# Varying an antibody against a bacterial glycosyl transferase family 3 domain protein

A proline, its nonpolar ring set beside a charged glutamate, marks a largely helical site on the target, a bacterial glycosyl transferase family 3 N-terminal domain-containing protein. The binder is an antibody Fv. Every structure and outcome described here comes from computational prediction, and none is measured.

Target sequence: MRELTSQEITEEKQKARFNNMSKSQKESFLQSLIQKDKLSPEVAQRVYERFESGQAGTVEEALNLIHELDTPSHYSDH

Starting antibody: VH: QVQLVQSGAEVKKPGASVKVSCKAFGYTFTSYAIHWVRQAPGQGLEWVGWILPNYNLKNYAQKFQGRVTMTRDTSISTAYMELSRLRSDDTAVYYCARIGEHISGLGIWGQGTMVTVSS VL: DIQMTQSPSSVSASVGDRVTIACRASESIRNNLNWYQQRPGKAPQLLIYAASSLHSGVPSRFSGSGSGTDFTLTINSLQPEDFATYYCQQDLSDRLTFGGGTKLEIK

Co-folded model of the target and the binder:
């Protein structure tokens, strides 16, 4: 098996930590994204998914990943 | 093809309850909130609430608190909105909706369900 | 809850005209403002999200602007198919609210 990169190790640790949370703890986290961080339910769900997958360990990281998906496509016009 | 298909028209008497269904097609039902929006004849759009189908999370507009219940059955990819203690001013078309391909904006709408409350 | 006020409630205009529709929030919603078009007898359709971003397939004659509390929808060079009612809606709050709507009548 190949060695995991530092990023892959980080993602596995974040994924494991989040997925060890109880159902009630995960629901409270999602509610806090909506109420404390003022995210819409849809953005909160997308943030939740980034934590669940381990791609993000902070709300800011998740939002940065989500923002990239909504950026207009680039043309190569140089 | 992403689609929301709603149950048929309902006629109810004042004081009764109505339960409208919204069946999802073409996507992972539990991945998106379902919003409910109503429109009385000749009137504007009024947001009723949302449900996150994967969790026990719902939020209702203030005026519907205590009268509306949103539920779902994930085994059949279906959301429900139940409105109790109906009165004549609850007569409206009720829509379900979900975000489109963006992080905001309701881009996918059901066809609407007419609920008539006649005295 | 955040209240959304649209003006005017209706407007009549001719094909080819430029029309602006205003939407005001009772408190700052930053850019969390969506616009919808509803043709008679149809479900609403998303036009603009995040105040100024065009939804897929929306003609470029539609544009949105504003931030904070004051927003506008602009339709350049009106077409016959633009006869509809237009709604703004905020999604900053976890309780969404719509504006009262603006009916565009084409003469």

Antibody residues carry the prefix H: (heavy chain) or L: (light chain), while unprefixed residues belong to the target. Numbering runs sequentially along each chain and follows no antibody scheme.

At the start, that proline, Pro41, lies against H:Trp50 and H:Leu52, and its neighbour Glu42 meets H:His35 and H:Ile99. Each trial compares a variant with the parent sequence, the best design up to that point.

## Trial 1: H:Pro55 and H:Glu100

With proline in place of H:Tyr55 and glutamate in place of H:Gly100, the variant is far inferior by the score. The CDR-H2 tyrosine rests against Glu27, Leu30 and Tyr48 and hydrogen-bonds to Tyr48, whereas the CDR-H3 glycine makes no consistent contact. The variant cannot be placed reliably. Proline removes the aromatic ring and hydroxyl, and losing glycine may restrict a loop, so either swap could be responsible.

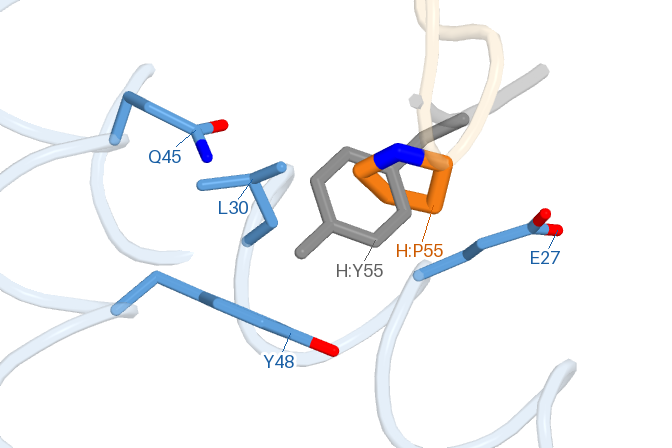
Proline in place of H:Tyr55, overlaid on the parent's pose near Glu27, Leu30, Gln45 and Tyr48, with the old side chain gray, the new one orange and target residues blue. Dashes in these pictures mark polar contacts in a single prediction; some don't hold up in repeat predictions, and the text doesn't count them.

## Trial 2: H:Asp31 and H:Ser103

Aspartate in place of H:Ser31, together with serine in place of H:Ile103, is markedly inferior by the score. H:Ser31 in CDR-H1 only grazes Gln45, but H:Ile103 in CDR-H3 nestles among Val43, Arg46, Ile66 and Asp70. No dependable pose emerges. A small polar serine probably fills that partly hydrophobic patch poorly, though the added charge may also matter.

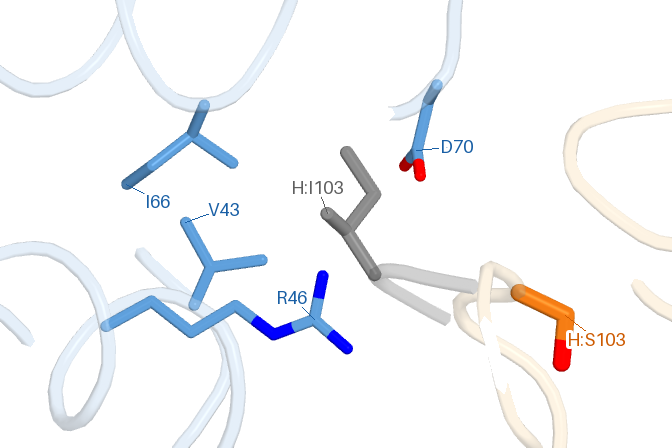
Serine in place of H:Ile103, overlaid on the parent's pose near Val43, Arg46, Ile66 and Asp70.

## Trial 3: H:Gln50 and H:Asn103

Glutamine in place of H:Trp50 and asparagine in place of H:Ile103 give a greatly inferior score. The CDR-H2 tryptophan covers Ile34 and Pro41, so polar amides now replace hydrophobic contacts in both loops. The pose becomes uncertain, and this trial cannot separate the two effects.

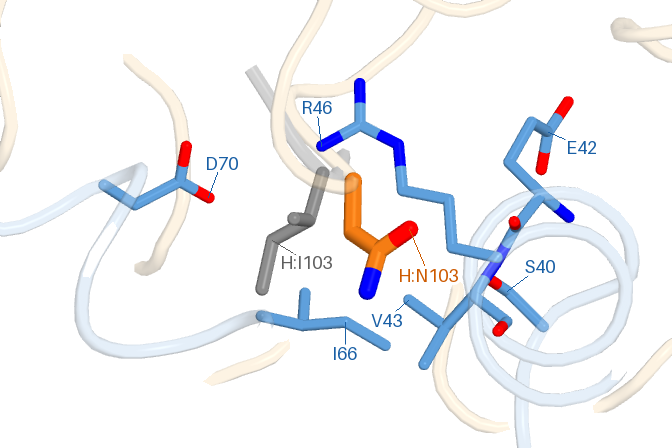
Asparagine in place of H:Ile103, overlaid on the parent's pose near Glu42, Val43, Arg46 and Ile66.

## Trial 4: H:Asn103

On its own, asparagine in place of H:Ile103 is far inferior by the score. This single swap is enough to leave the antibody without a reliable pose. Asparagine, like serine, is smaller and more polar than isoleucine, which suggests that Val43 and Ile66 need a nonpolar partner.

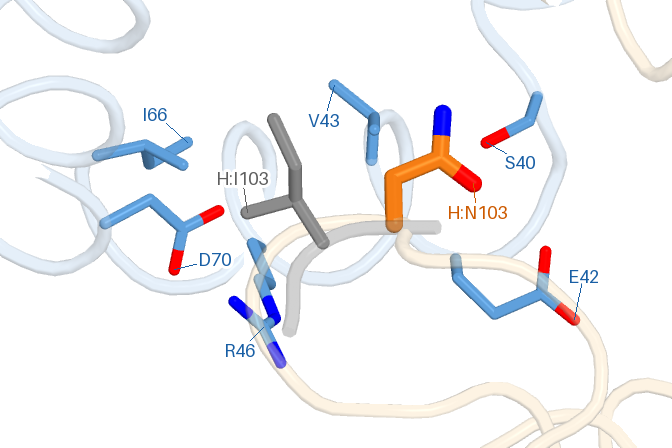
Asparagine in place of H:Ile103, overlaid on the parent's pose near Ser40, Val43, Ile66 and Asp70.

## Trial 5: H:Asn103 and L:Glu93

Combining asparagine in place of H:Ile103 with glutamate in place of L:Ser93 is again far inferior by the score. The CDR-L3 serine has no consistent target contact, and the variant's placement is unresolved. The asparagine alone could account for this, and the glutamate brings no evident rescue.

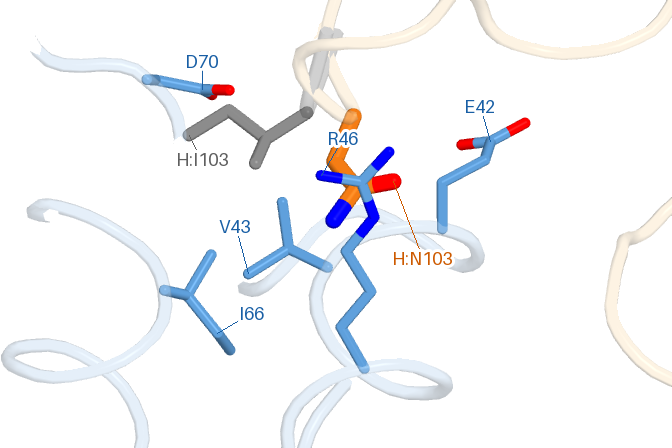
Asparagine in place of H:Ile103, overlaid on the parent's pose near Val43, Arg46, Ile66 and Asp70.

## Trial 6: H:Asp31 and H:Thr103

The score is greatly inferior with aspartate in place of H:Ser31 and threonine in place of H:Ile103. Threonine keeps isoleucine's branching but is shorter and bears a hydroxyl, and no trustworthy pose results. Branching alone seems insufficient beside Val43 and Ile66, although the aspartate clouds that reading.

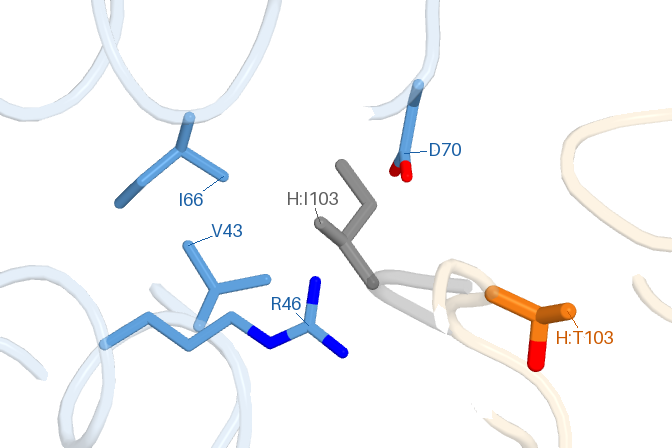
Threonine in place of H:Ile103, overlaid on the parent's pose near Val43, Arg46, Ile66 and Asp70.

## Trial 7: H:Tyr57 and H:Tyr102

Tyrosine in place of both H:Leu57 and H:His102 is inferior by the score. The CDR-H2 leucine lies against Leu30 and Gln31, while the CDR-H3 histidine just brushes Asp70. A larger ring may crowd the helix at Leu30, but the variant's pose is too uncertain to tell.

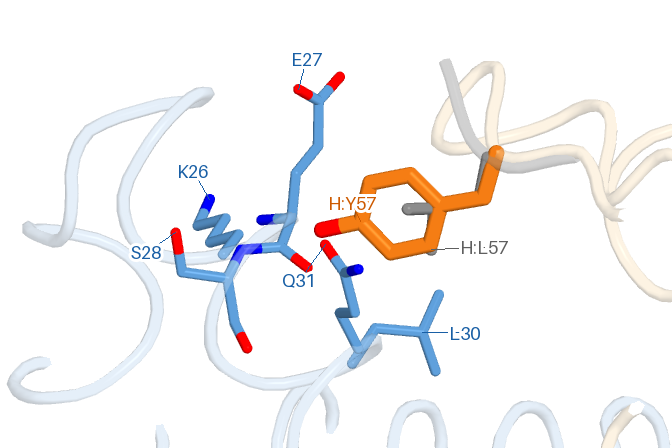
Tyrosine in place of H:Leu57, overlaid on the parent's pose near Glu27, Leu30 and Gln31.

## Trial 8: L:Tyr92 and L:Ser94

With tyrosine in place of L:Leu92 and serine in place of L:Asp94, the variant is superior by the score. The CDR-L3 contacts do little to explain this: tyrosine only grazes Lys38, as leucine does, and serine touches Ile34 less than aspartate does. Elsewhere, H:Tyr55 gains contact with Gln45 and H:Ile103 with Glu42, perhaps through a small shift of the antibody. Both swaps enter the parent sequence.

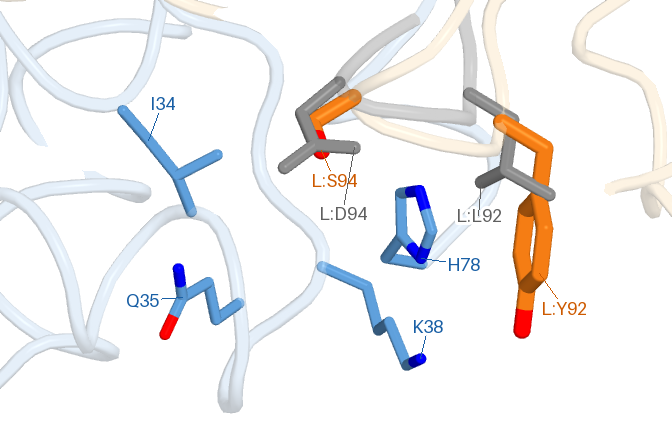
Tyrosine in place of L:Leu92 and serine in place of L:Asp94, with Ile34, Gln35, Lys38 and His78.

## Trial 9: H:Leu50

Leucine in place of H:Trp50 is far inferior by the score. It still reaches Pro41 but loses Ile34, and the contacts of H:Ala33 with Pro41 and H:Ile103 with Glu42 also disappear. Hydrophobicity alone appears insufficient. The broad indole ring probably spans Ile34 and Pro41 in a way that neither leucine nor glutamine can.

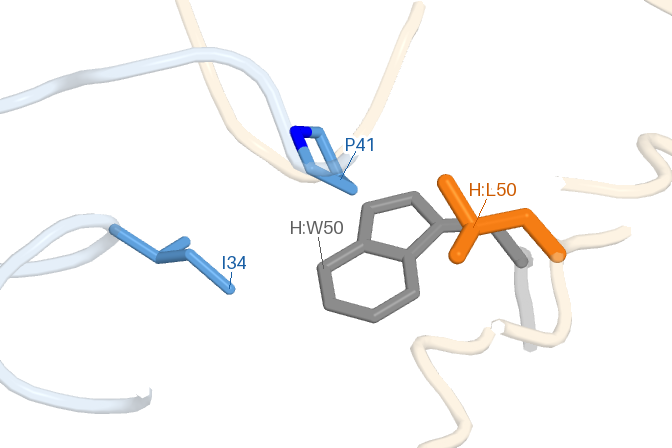
Leucine in place of H:Trp50, with Ile34 and Pro41.

## Trial 10: H:Ser52

Serine in place of H:Leu52 gives a markedly inferior score. In the parent sequence this CDR-H2 leucine presses against Pro41 and Gln45, and without it no reliable pose forms. Serine is probably too short and polar to cover the proline ring.

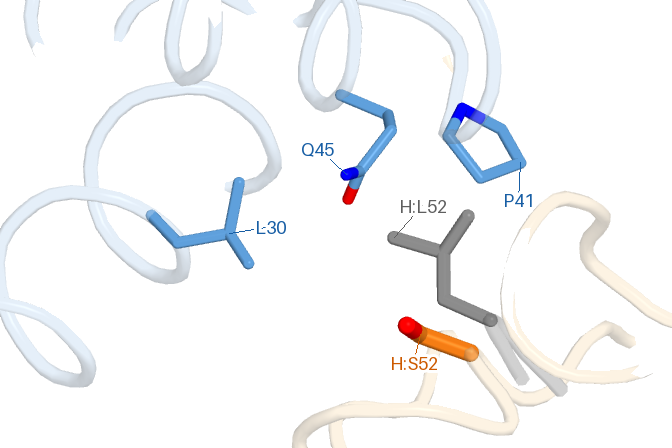
Serine in place of H:Leu52, with Leu30, Pro41 and Gln45.

## Trial 11: H:Phe52 and L:Gly50

Phenylalanine in place of H:Leu52, paired with glycine in place of L:Ala50, is far inferior by the score. The pose is again uncertain. Phenylalanine is nonpolar, but its rigid ring may not fit beside Pro41 and Gln45. The CDR-L2 alanine makes no consistent contact, though an indirect effect of glycine remains possible.

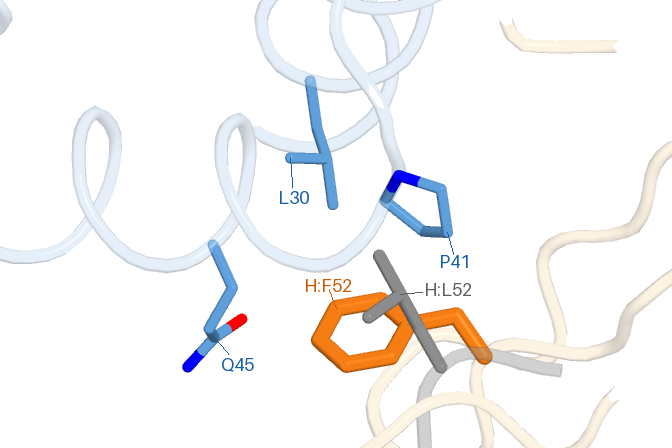
Phenylalanine in place of H:Leu52, with Leu30, Pro41 and Gln45.

## Trial 12: H:Glu52 and L:Thr94

A variant with glutamate in place of H:Leu52 and threonine in place of L:Ser94 is greatly inferior by the score. It has no dependable placement. Because L:Ser94 only skims Ile34, the likelier cause is the cost of burying a carboxylate against Pro41, but neither swap is tested alone.

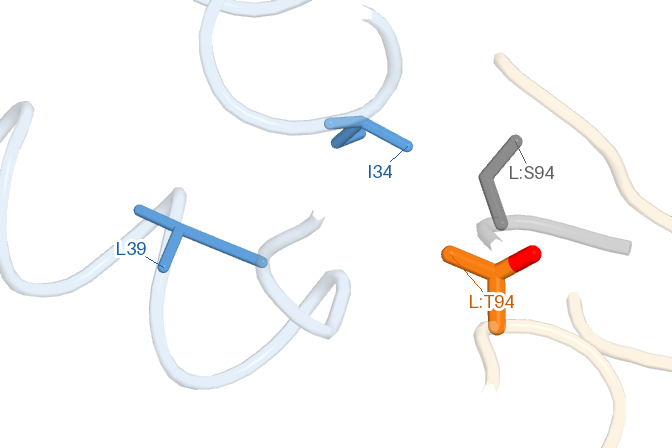
Threonine in place of L:Ser94, with Ile34 and Leu39.

## Trial 13: H:Thr31 and H:Lys33

Threonine in place of H:Ser31 and lysine in place of H:Ala33 make the design far inferior by the score. In CDR-H1, the serine scarcely meets Gln45, whereas the alanine sits directly against Pro41 and Glu42. A long lysine plausibly lacks room there despite the nearby negative charge, though there is no reliable pose to confirm this.

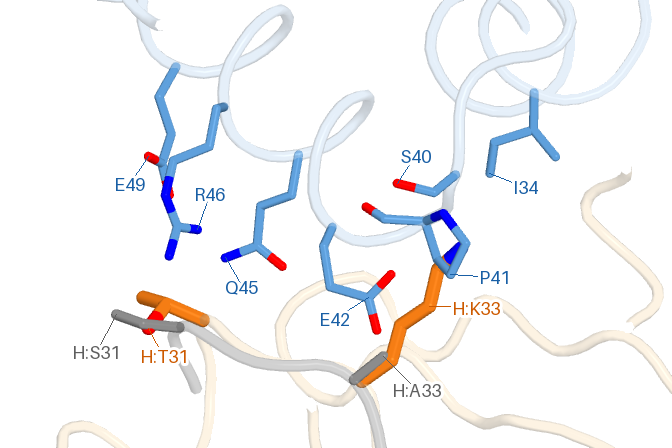
Lysine in place of H:Ala33 and threonine in place of H:Ser31, overlaid on the parent's pose near Pro41, Glu42 and Gln45.

## Trial 14: H:Lys54 and L:Asp94

Lysine in place of H:Asn54, together with aspartate in place of L:Ser94, is superior by the score. Where the CDR-H2 asparagine only brushes Gln45, lysine lies along it and forms a salt bridge with Glu49. The restored aspartate lightly touches Ile34 and Gln35, and L:Tyr92 settles against Lys38. Meanwhile, Glu42 loses its hydrogen bond with H:His35 and its contact with H:Ile103.

The salt bridge is a plausible contributor, since lysine has the length and charge to reach Glu49, but its effect is not isolated. Both swaps are carried forward.

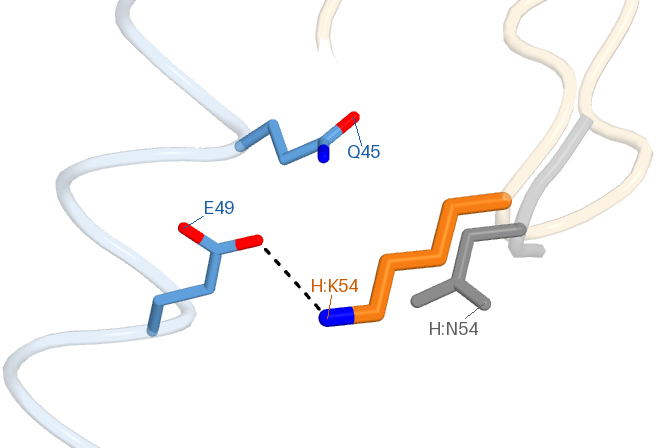
Lysine in place of H:Asn54, with Gln45 and Glu49.

## Trial 15: H:Lys101

Lysine in place of H:Glu101 gives a superior score. Neither side chain holds a consistent target contact from this CDR-H3 position, so the effect seems indirect. Hydrogen bonds appear elsewhere, from H:Tyr55 to Glu52 and between L:Asp94 and Gln35. Reversing the charge may ease repulsion from the site's acidic residues. The lysine joins the parent sequence.

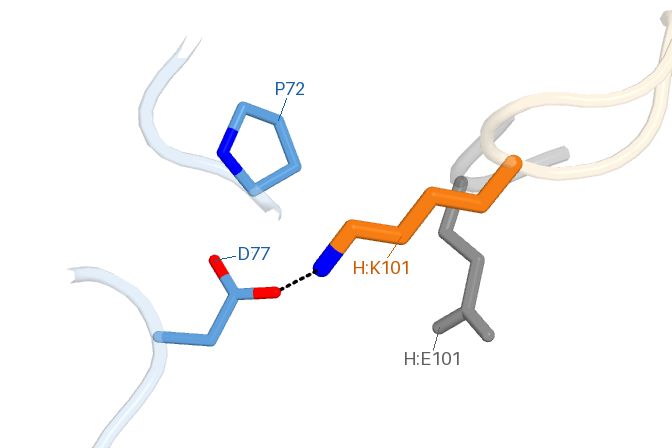
Lysine in place of H:Glu101, with Pro72 and Asp77.

## Trial 16: H:Tyr57 and H:Pro99

With tyrosine in place of H:Leu57 and proline in place of H:Ile99, the score is far inferior. The swaps remove the leucine touching Leu30 and Gln31 and the isoleucine touching Glu42, and the pose becomes unreliable. Proline may distort CDR-H3, but this tyrosine also appears in an earlier inferior variant, so both are suspect.

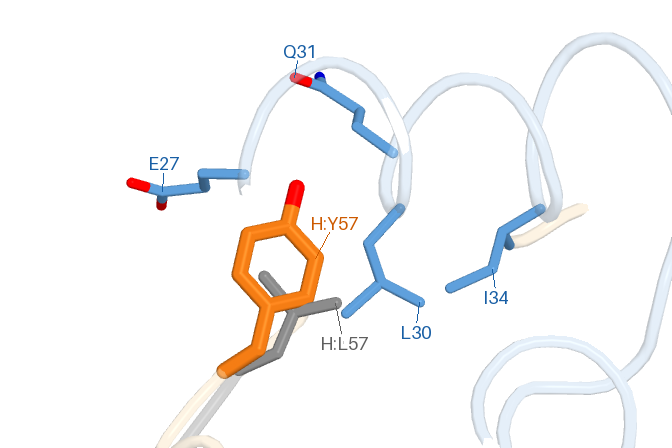
Tyrosine in place of H:Leu57, with Glu27, Leu30, Gln31 and Ile34.

## Trial 17: H:Thr33 and H:Arg102

Threonine in place of H:Ala33, with arginine in place of H:His102, is inferior by the score. Threonine keeps alanine's contact with Pro41 and backbone hydrogen bond to Glu42, while adding packing and a side-chain hydrogen bond to that glutamate. Arginine leans on Asp70, where histidine only grazes Asp70 and Pro72, and L:Asp94 gains contact with Ile34.

These added contacts do not explain the result. One possibility is that stripping water from the new polar groups costs more than their interactions repay.

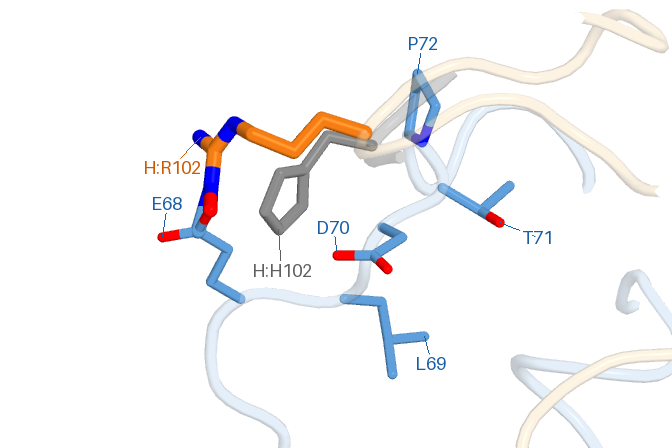
Arginine in place of H:His102, with the parent antibody overlaid on the new pose near Leu69, Asp70 and Pro72.

## Trial 18: H:Phe32

Phenylalanine in place of H:Tyr32 is roughly equivalent by the score. Either ring rests against Glu42 from CDR-H1, suggesting that the hydroxyl contributes little. The parent sequence keeps its tyrosine.

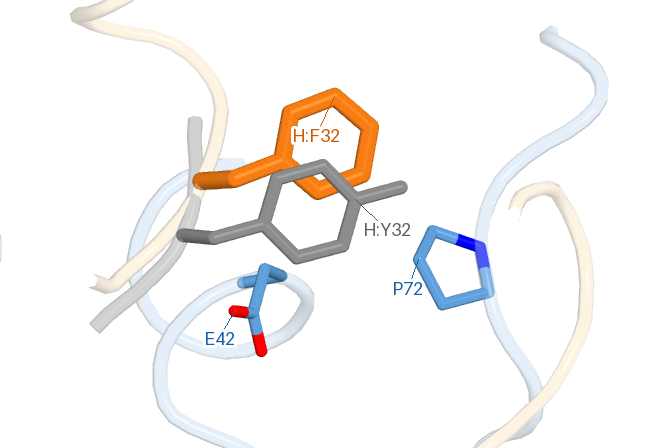
Phenylalanine in place of H:Tyr32, with Glu42 and Pro72.

## The resulting design: H:Lys54, H:Lys101 and L:Tyr92

The best design is the variant from trial 15, which is far superior to the start by the score and has a confidently predicted interface. It carries lysine in place of H:Asn54, lysine in place of H:Glu101 and tyrosine in place of L:Leu92. L:Asp94 is back as it began.

Final antibody: VH: QVQLVQSGAEVKKPGASVKVSCKAFGYTFTSYAIHWVRQAPGQGLEWVGWILPKYNLKNYAQKFQGRVTMTRDTSISTAYMELSRLRSDDTAVYYCARIGKHISGLGIWGQGTMVTVSS VL: DIQMTQSPSSVSASVGDRVTIACRASESIRNNLNWYQQRPGKAPQLLIYAASSLHSGVPSRFSGSGSGTDFTLTINSLQPEDFATYYCQQDYSDRLTFGGGTKLEIK

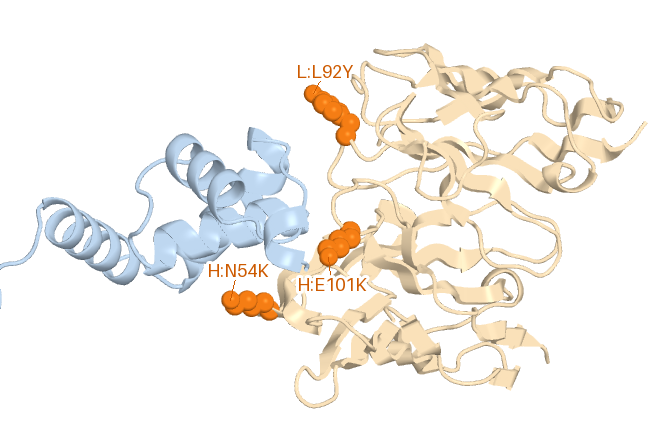
The whole final complex, with the target pale blue, the antibody pale orange and side chains that differ from the start as orange spheres.

## What this target wants from a binder

The predictions favor a closely fitted nonpolar core around Pro41: a broad aromatic at H:Trp50, a medium-sized aliphatic at H:Leu52 and probably a small residue at H:Ala33. H:Tyr55 and H:Leu57 extend this surface toward Tyr48 and Leu30, and H:Ile99 lies against Glu42, although these three are varied only in paired swaps. Either tyrosine or phenylalanine serves at H:Tyr32. A hydrophobic side chain is also favored at H:Ile103, on the evidence of the early trials, even though it is not among the final model's consistent contacts.

Around that core, the predictions favor positive charge, with H:Lys54 reaching Glu49 and H:Lys101 apparently acting indirectly. The light chain adds the ring of L:Tyr92 against Lys38 and a hydrogen bond acceptor, L:Asp94, for Gln35.

The swaps to avoid are those that shrink the hydrophobic contacts or make them polar. Extra bulk beside Pro41 or Leu30 and proline at contacting loop positions also look unfavorable, and added contacts alone do not guarantee better predicted binding.